Q: How does a small protein cover a helical surface where oily side chains lie beside charged and polar ones? That is the problem posed by this target, a winged helix-turn-helix domain-containing protein from Baekduia.

Target: MKDLLNSHRRDTRMGEHEDVWSGPGSMLDPDFLSALGHPARLQALVLFEQRPASARELAALVDLSPSATLYHVRKLRDAGLIEQVDSRQRRAFVERVWRTSTTGWADVERMLTDVAARTP

Starting minibinder: MSERELGYFALVVGFVLEMKARGIKMSDKEINRRLNEIREEAEKKDPEELLREGLRYYKEVKEQ

The two are predicted to dock like this:
């Protein structure tokens, strides 16, 4: 295998292509970028920012099936954009309550601020 | 992320930040109505224009 690591110090590396922001590692995380690329998940983020809510409450508000809603909640959780803040005991299961993550939201803002600074 | 997606994203984040900055509380129904309007605008606009306008809005809200 060739040794490719020693040829990576190109001075122009900082002048990267006009791609989606390539800043801190969390914003380049495939889960983070994927979570931001779906309208339903963006709607979920807005609602979770307004108040803590369960996946069931989200499903009722955005008119999605329970399974589709749970999938979107998991994608947001795995990307660090929402976090569990409470739980409720139901008959057969524990219902989790979610809100937007302060850390995740800060990463979103940092990404947009960096993009805005690069785009005239 | 495409220019359309990023522009739409910038509009949505700007909307959230504006609500927080102004202390605006909206019902779930009102939030959904506003988000549908943003989505419809995002679908109609040229992607480059949408991105430019979305980023401009985001910057204006951050500078308030």
């Amino acid at each position: 295998m060739k040794d490719l690591l020693n040829s990576h110090r190109r001075d122009t590396r900082m002048g990267e292509h006009e791609d989606v922001w390539s800043g801190p590692g969390s914003m380049l995380d495939p889960d983070f970028l994927s979570a931001l690329g779906h309208p339903a998940r963006l709607q979920a983020l807005v609602l979770f920012e307004q108040r803590p809510a369960s996946a069931r409450e989200l499903a009722a508000l955005v008119d999605l099936s329970p399974s589709a809603t749970l999938y979107h909640v998991r994608k947001l959780r795995d990307a660090g954009l929402i976090e569990q803040v409470d739980s409720r005991q139901r008959r057969a299961f524990v219902e989790r309550v979610w809100r937007t993550s302060t850390t995740g939201w800060a990463d979103v803002e940092r990404m947009l601020t960096d993009v805005a600074a690069r785009t005239p | 992320m495409s220019e359309r997606e990023l522009g739409y994203f910038a509009l949505v984040v700007g909307f959230v930040l504006e609500m927080k900055a102004r202390g605006i509380k909206m019902s779930d129904k009102e939030i959904n109505r506003r988000l549908n309007e943003i989505r419809e605008e995002a679908e109609k606009k040229d992607p480059e224009e949408l991105l430019r306008e979305g980023l401009r809005y985001y910057k204006e809200v951050k500078e308030q």

A: It must weigh burying nonpolar surface against stripping water from polar groups. The binder has three helices, and every substitution is made in it, on the best design so far, the baseline. All structures and outcomes here are model predictions, untested by experiment.

Q: What does L35->Q + Y58->K do?

A: It is a predicted loss. Q35 keeps the leucine's contact with target V46 but not Q43. K58 forms a salt bridge with target E109, but gives up the tyrosine's hydrogen bonds and its packing on L112 and T113. The binder shifts, and the new charge pair probably cannot repay the lost packing.

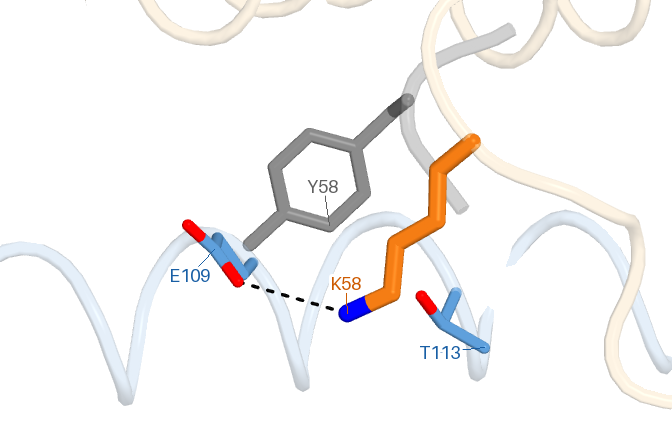
Y58->K near target E109 and T113, with the old binder overlaid on the new pose, the old side chain gray, the new orange and target residues blue. Each close-up shows one of several predicted models, with close polar atoms joined by dashes; the text goes by what most predictions agree on, which may be fewer bonds.

Q: And V12->I + M19->R + I24->P?

A: The design is predicted to be neutral, so the baseline stands. R19 hydrogen-bonds to target Q50, where methionine packed. I12, like valine, only grazes target L42 and V46, and P24 loses an already faint contact with Q50.

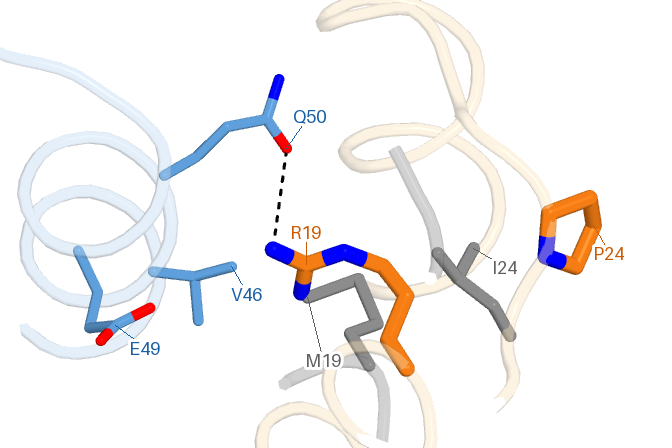
M19->R and I24->P with target V46, E49 and Q50.

Q: How does M19->W + K20->Y fare?

A: It is strongly disfavored by the calculation. W19 lies against target V46 instead of Q50, and Y20 merely rests on target E49, where lysine made a salt bridge. The pose moves, suggesting that the added bulk, the lost charge or both suit this polar edge poorly.

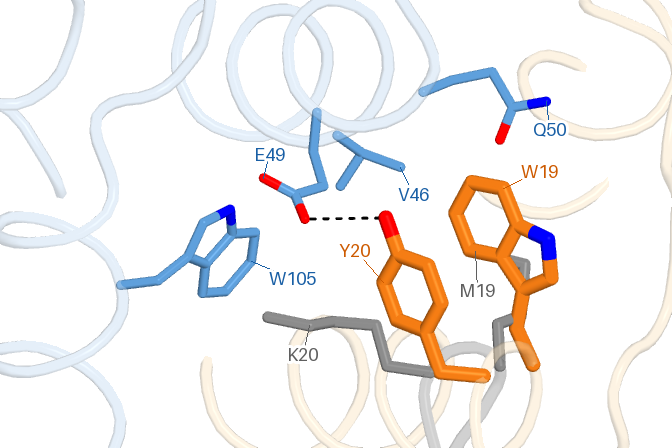
K20->Y and M19->W with target V46, E49, Q50 and W105.

Q: What about L17->P + L35->D + K59->R?

A: Predicted affinity is much lower. P17 loses contact with target E109, and D35 withdraws from target Q43 and V46, although R59 adds a hydrogen bond to the backbone of target A116. Proline may disturb helix 1, and aspartate is costly to bury beside valine, but their effects cannot be separated.

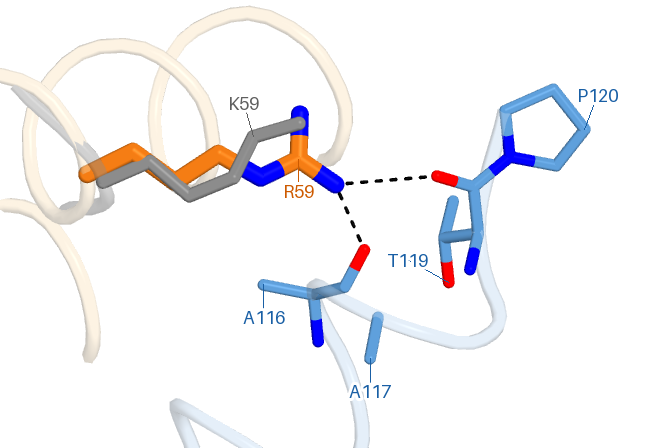
K59->R with target A116, A117, T119 and P120.

Q: What comes of F9->L + L35->P?

A: This design outperforms in silico and becomes the baseline. L9 keeps target L36, V108 and L112 while releasing L42 and M111. P35 sits against target L42 and Q43 rather than Q43 and V46. Binder V12 now reaches target L42, and binder V13 reaches W105, so smaller side chains may let helix 1 settle differently. Neither substitution alone can be credited.

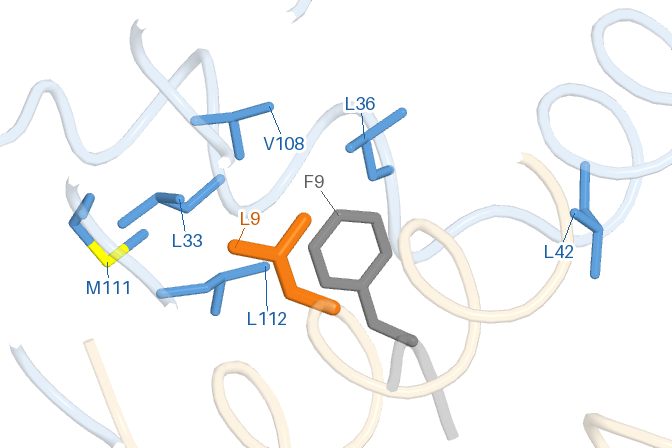
F9->L among target L33, L36, L42, V108, M111 and L112.

Q: How about D28->E + K62->R?

A: It is predicted to be deleterious. Both charges are conserved, yet both salt bridges disappear: position 28 loses target R51, and position 62 loses target E109. Reach and geometry seem to matter as well as charge.

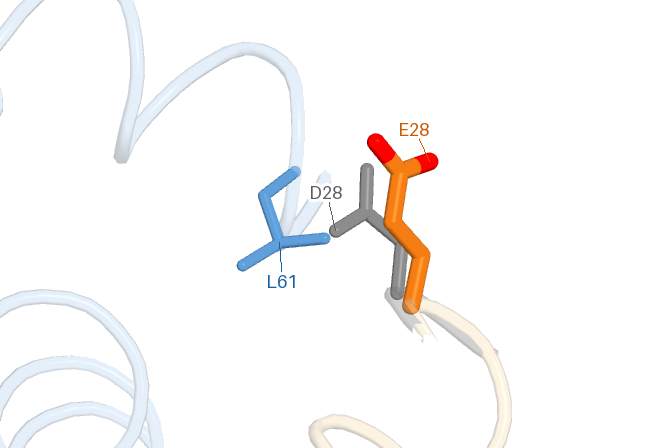
D28->E beside target L61, with the old binder overlaid on the new pose.

Q: What happens with M19->N + I31->A + Y58->I?

A: Predicted affinity is about level, and the baseline is kept. N19 leaves the target, A31 gives up close packing on target V46, L47, Q50 and L61, and I58 holds only target L112. The pose shifts, and the contacts do not explain why so much is shed at no clear cost.

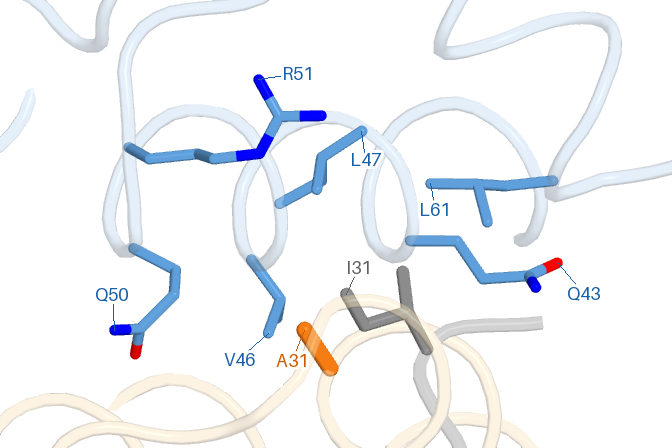
I31->A with target Q43, V46, L47, Q50, R51 and L61.

Q: And D28->G + Y58->F?

A: The result is a large predicted loss. Glycine, in helix 2, drops the salt bridge with target R51 and most contact with L61, and may loosen the helix. F58 rests on target E109 and L112, without the tyrosine's hydrogen bonds. This design alone cannot say which matters more.

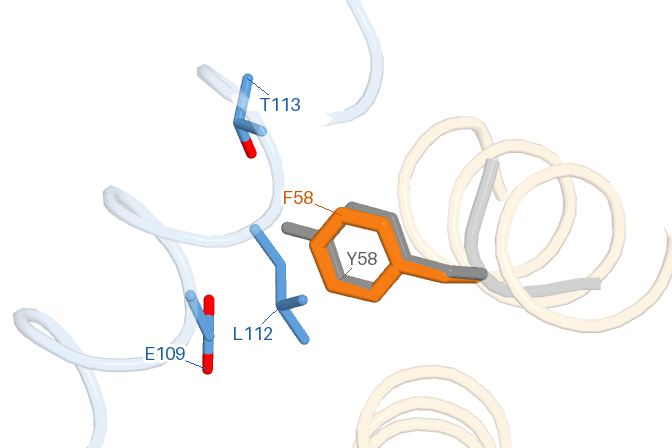
Y58->F with target E109, L112 and T113, with the old binder overlaid on the new pose.

Q: What is the effect of L6->V + L9->I?

A: It underperforms in silico. V6 loses target M111 and only brushes V115, while I9 exchanges target V108 for L33. Binder K20 also loses its salt bridge with target E49. Side chains that branch close to the backbone may fit this stretch of helix 1 less well than leucine.

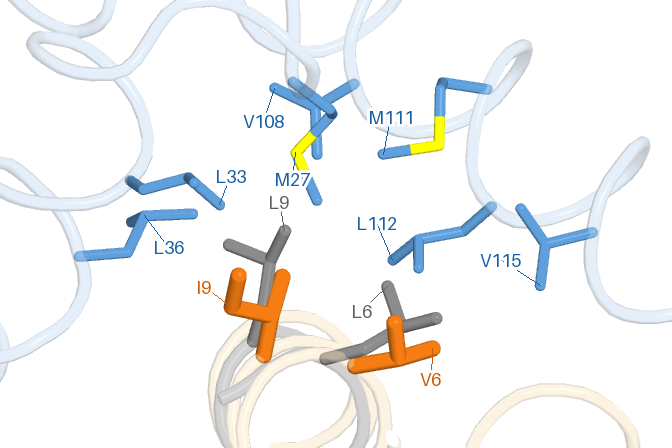
L9->I and L6->V with target M27, L33, L36, V108, M111, L112 and V115.

Q: What does V16->F + D28->W give?

A: Predicted affinity is lower. F16 lies on target V46 instead of L45 and W105. W28 spreads over target L47, R51, E57 and L61 but cannot form a salt bridge, and the binder moves. Broader contact does not appear to replace the charge pair, though F16 may share the blame.

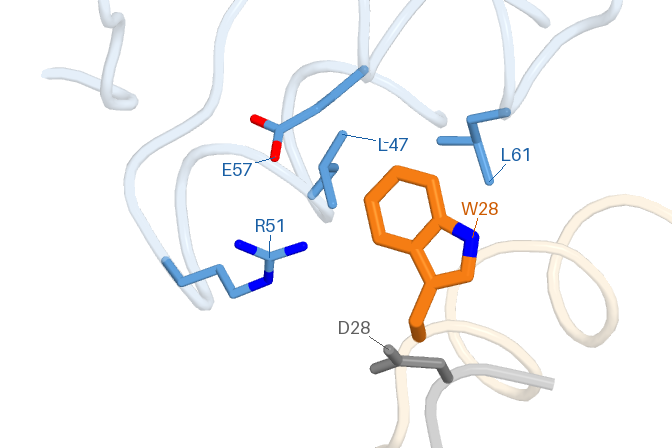
D28->W with target L47, R51, E57 and L61, with the old binder overlaid on the new pose.

Q: How does I38->L + K62->I compare?

A: The calculation is indifferent, so neither is carried forward. L38 touches target L42 just as isoleucine does. I62 trades the salt bridge with target E109 for packing on T113. That bridge therefore looks dispensable, which points toward position 28 in the predicted loss with D28->E + K62->R.

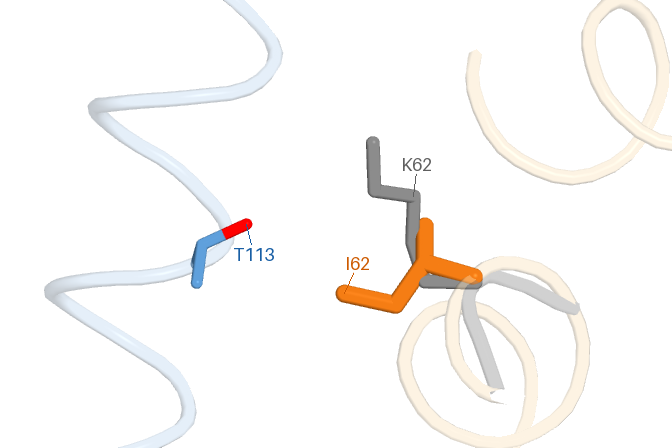
K62->I beside target T113.

Q: And L17->F + K20->R?

A: This is predicted to be neutral, leaving the baseline unchanged. F17 adds target W105 to its contact with E109. R20 keeps the salt bridge with target E49 but loses lysine's packing on W105 and hydrogen bonds to T100 and S101. Either positive side chain seems able to serve here.

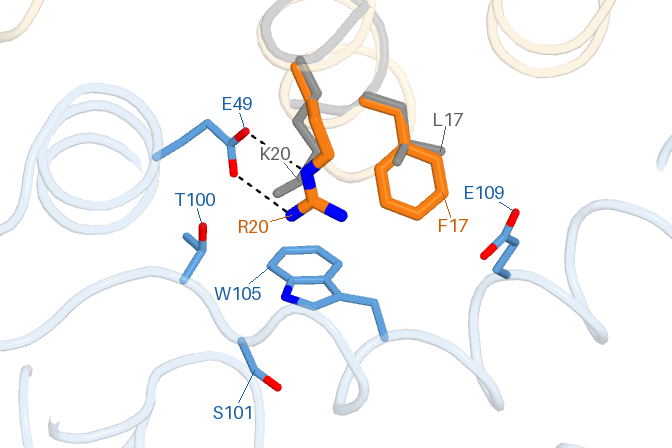
K20->R and L17->F with target E49, T100, S101, W105 and E109, with the old binder overlaid on the new pose.

Q: What about Y8->I + A10->W?

A: It is predicted to be strongly deleterious. I8 loses the tyrosine's contact with target L36. Where alanine only skims target L112, W10 hydrogen-bonds to its backbone and covers L112, V115, A116 and T119. The pose shifts, so the large ring may gain these contacts by displacing the rest of the binder.

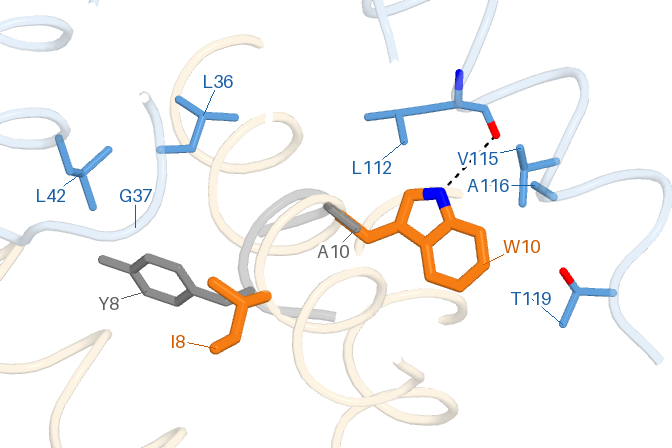
A10->W and Y8->I with target L36, G37, L42, L112, V115, A116 and T119.

Q: How does N32->I + Y58->F do?

A: It is favored by the calculation and becomes the baseline. I32 gives up a hydrogen bond to the backbone of target L61, keeps its own backbone bond to Q43, and packs against Q43, L61 and V62, a largely nonpolar patch that should suit isoleucine. F58 covers target E109, L112 and T113 without hydrogen bonds. Since F58 also accompanies D28->G, glycine is the likelier cause of that large predicted loss.

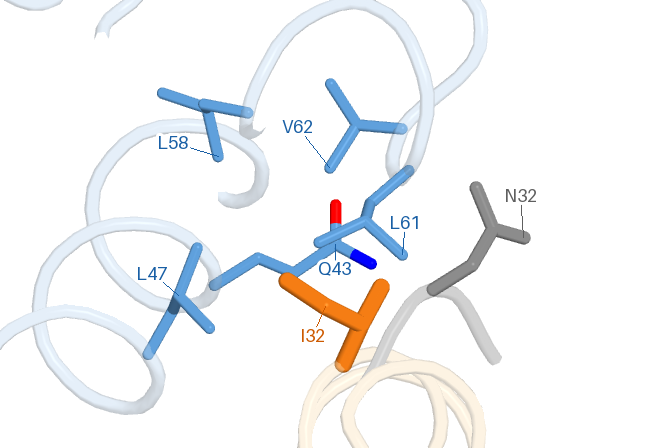
N32->I with target Q43, L47, L58, L61 and V62.

Q: What follows from S2->T + M19->K + P35->L?

A: A predicted gain, which makes this the baseline. Position 2 stays clear of the target, and K19 only approaches target Q50, where methionine by now has no lasting contact. The restored L35 meets target Q43 and V46, as proline does in the preceding baseline. These contacts explain little, though leucine may steady helix 2. Elsewhere, binder Y8 regains target P39 and binder V12 regains L42.

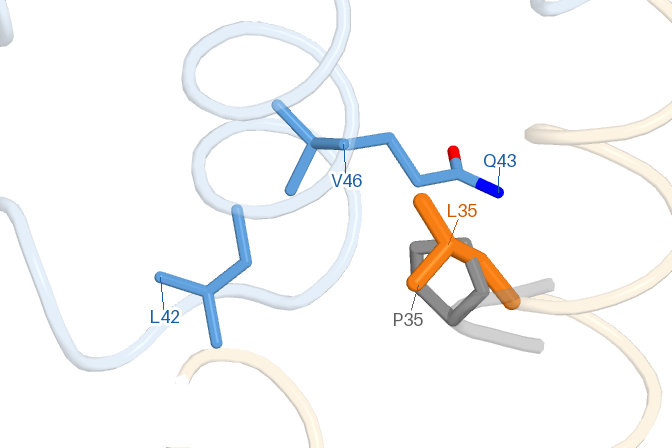
P35->L with target L42, Q43 and V46.

Q: And L9->R + K29->M?

A: The design underperforms badly in silico. R9 hydrogen-bonds to the backbone of target L36 and still touches L42, but abandons V108 and L112. Position 29 hardly reaches target L61 in either form, so a charge in the oily pocket is the probable cause.

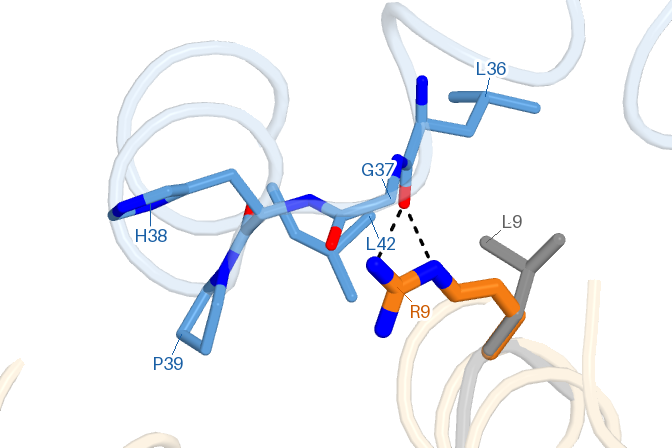
L9->R with target L36, G37, H38, P39 and L42, with the old binder overlaid on the new pose.

Q: What does M1->R + D28->I do?

A: It is disfavored by the calculation. R1 loses methionine's contact with target L36. I28 packs on target L47, Q50, R51 and L61, but forfeits aspartate's hydrogen bond to Q50 and salt bridge with R51. Again, packing seems a poor exchange for that charge pair.

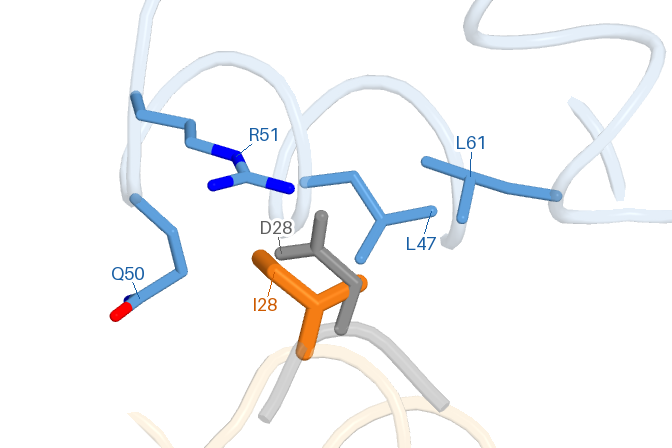
D28->I with target L47, Q50, R51 and L61.

Q: How about E3->L + N36->D?

A: Predicted affinity is essentially unchanged, and the baseline stays. Unlike glutamate, L3 reaches the target, packing on its D19 and W21 and pairing backbones with D19. Binder D36 keeps asparagine's hydrogen bond to target Q43. The added contacts lie outside the main site and bring no evident benefit.

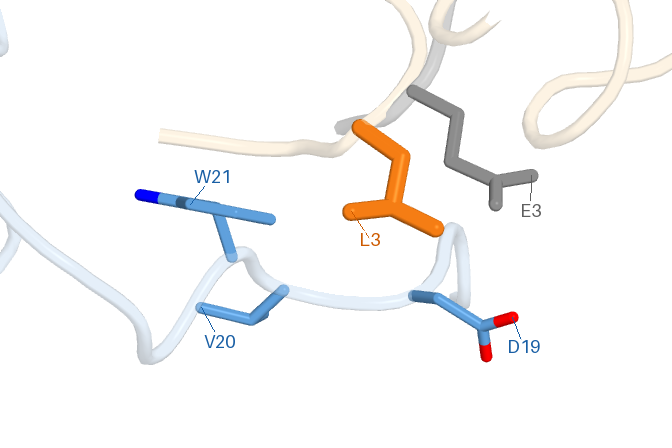
E3->L with target D19, V20 and W21.

Q: Which design is best overall?

A: The one carrying S2->T + F9->L + M19->K + N32->I + Y58->F, with position 35 back at leucine. It far outperforms the start in silico, and its interface is predicted with confidence.

Final sequence: MTERELGYLALVVGFVLEKKARGIKMSDKEIIRRLNEIREEAEKKDPEELLREGLRYFKEVKEQ

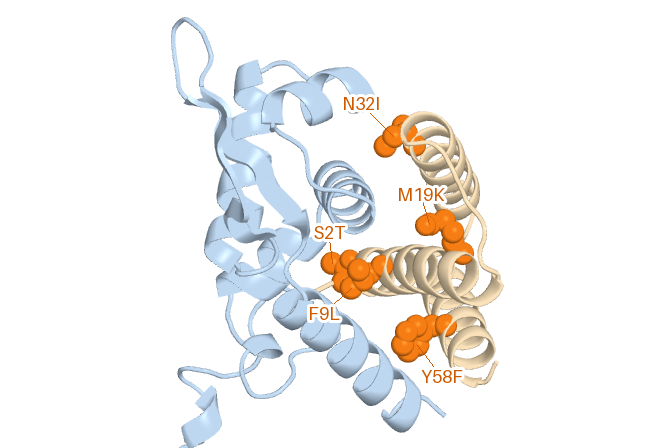
The final complex, with the target pale blue, the binder pale orange and side chains that differ from the start as orange spheres.

Q: What does this target want from a binder?

A: The predictions favor a nonpolar core with well-placed charges at its edge, though the substitutions come in groups, so individual roles are inferred. On helix 1, binder L9 fills the pocket of target L36, L42, V108 and L112, supported by binder Y8, V13 and V16. On helix 2, binder I32 and L35 cover target Q43, V46, L47 and V62. On helix 3, binder F58 covers target L112 and T113 with no need for a hydroxyl.

At the edge, they favor aspartate at binder position 28, facing target R51, since every replacement loses that salt bridge and belongs to a disfavored design. Lysine or arginine suits binder position 20, facing target E49. They argue against charge at binder positions 9, 35 and 58, proline at 17, and large rings at 10, 16, 19 and 20, where extra bulk accompanies a shifted pose.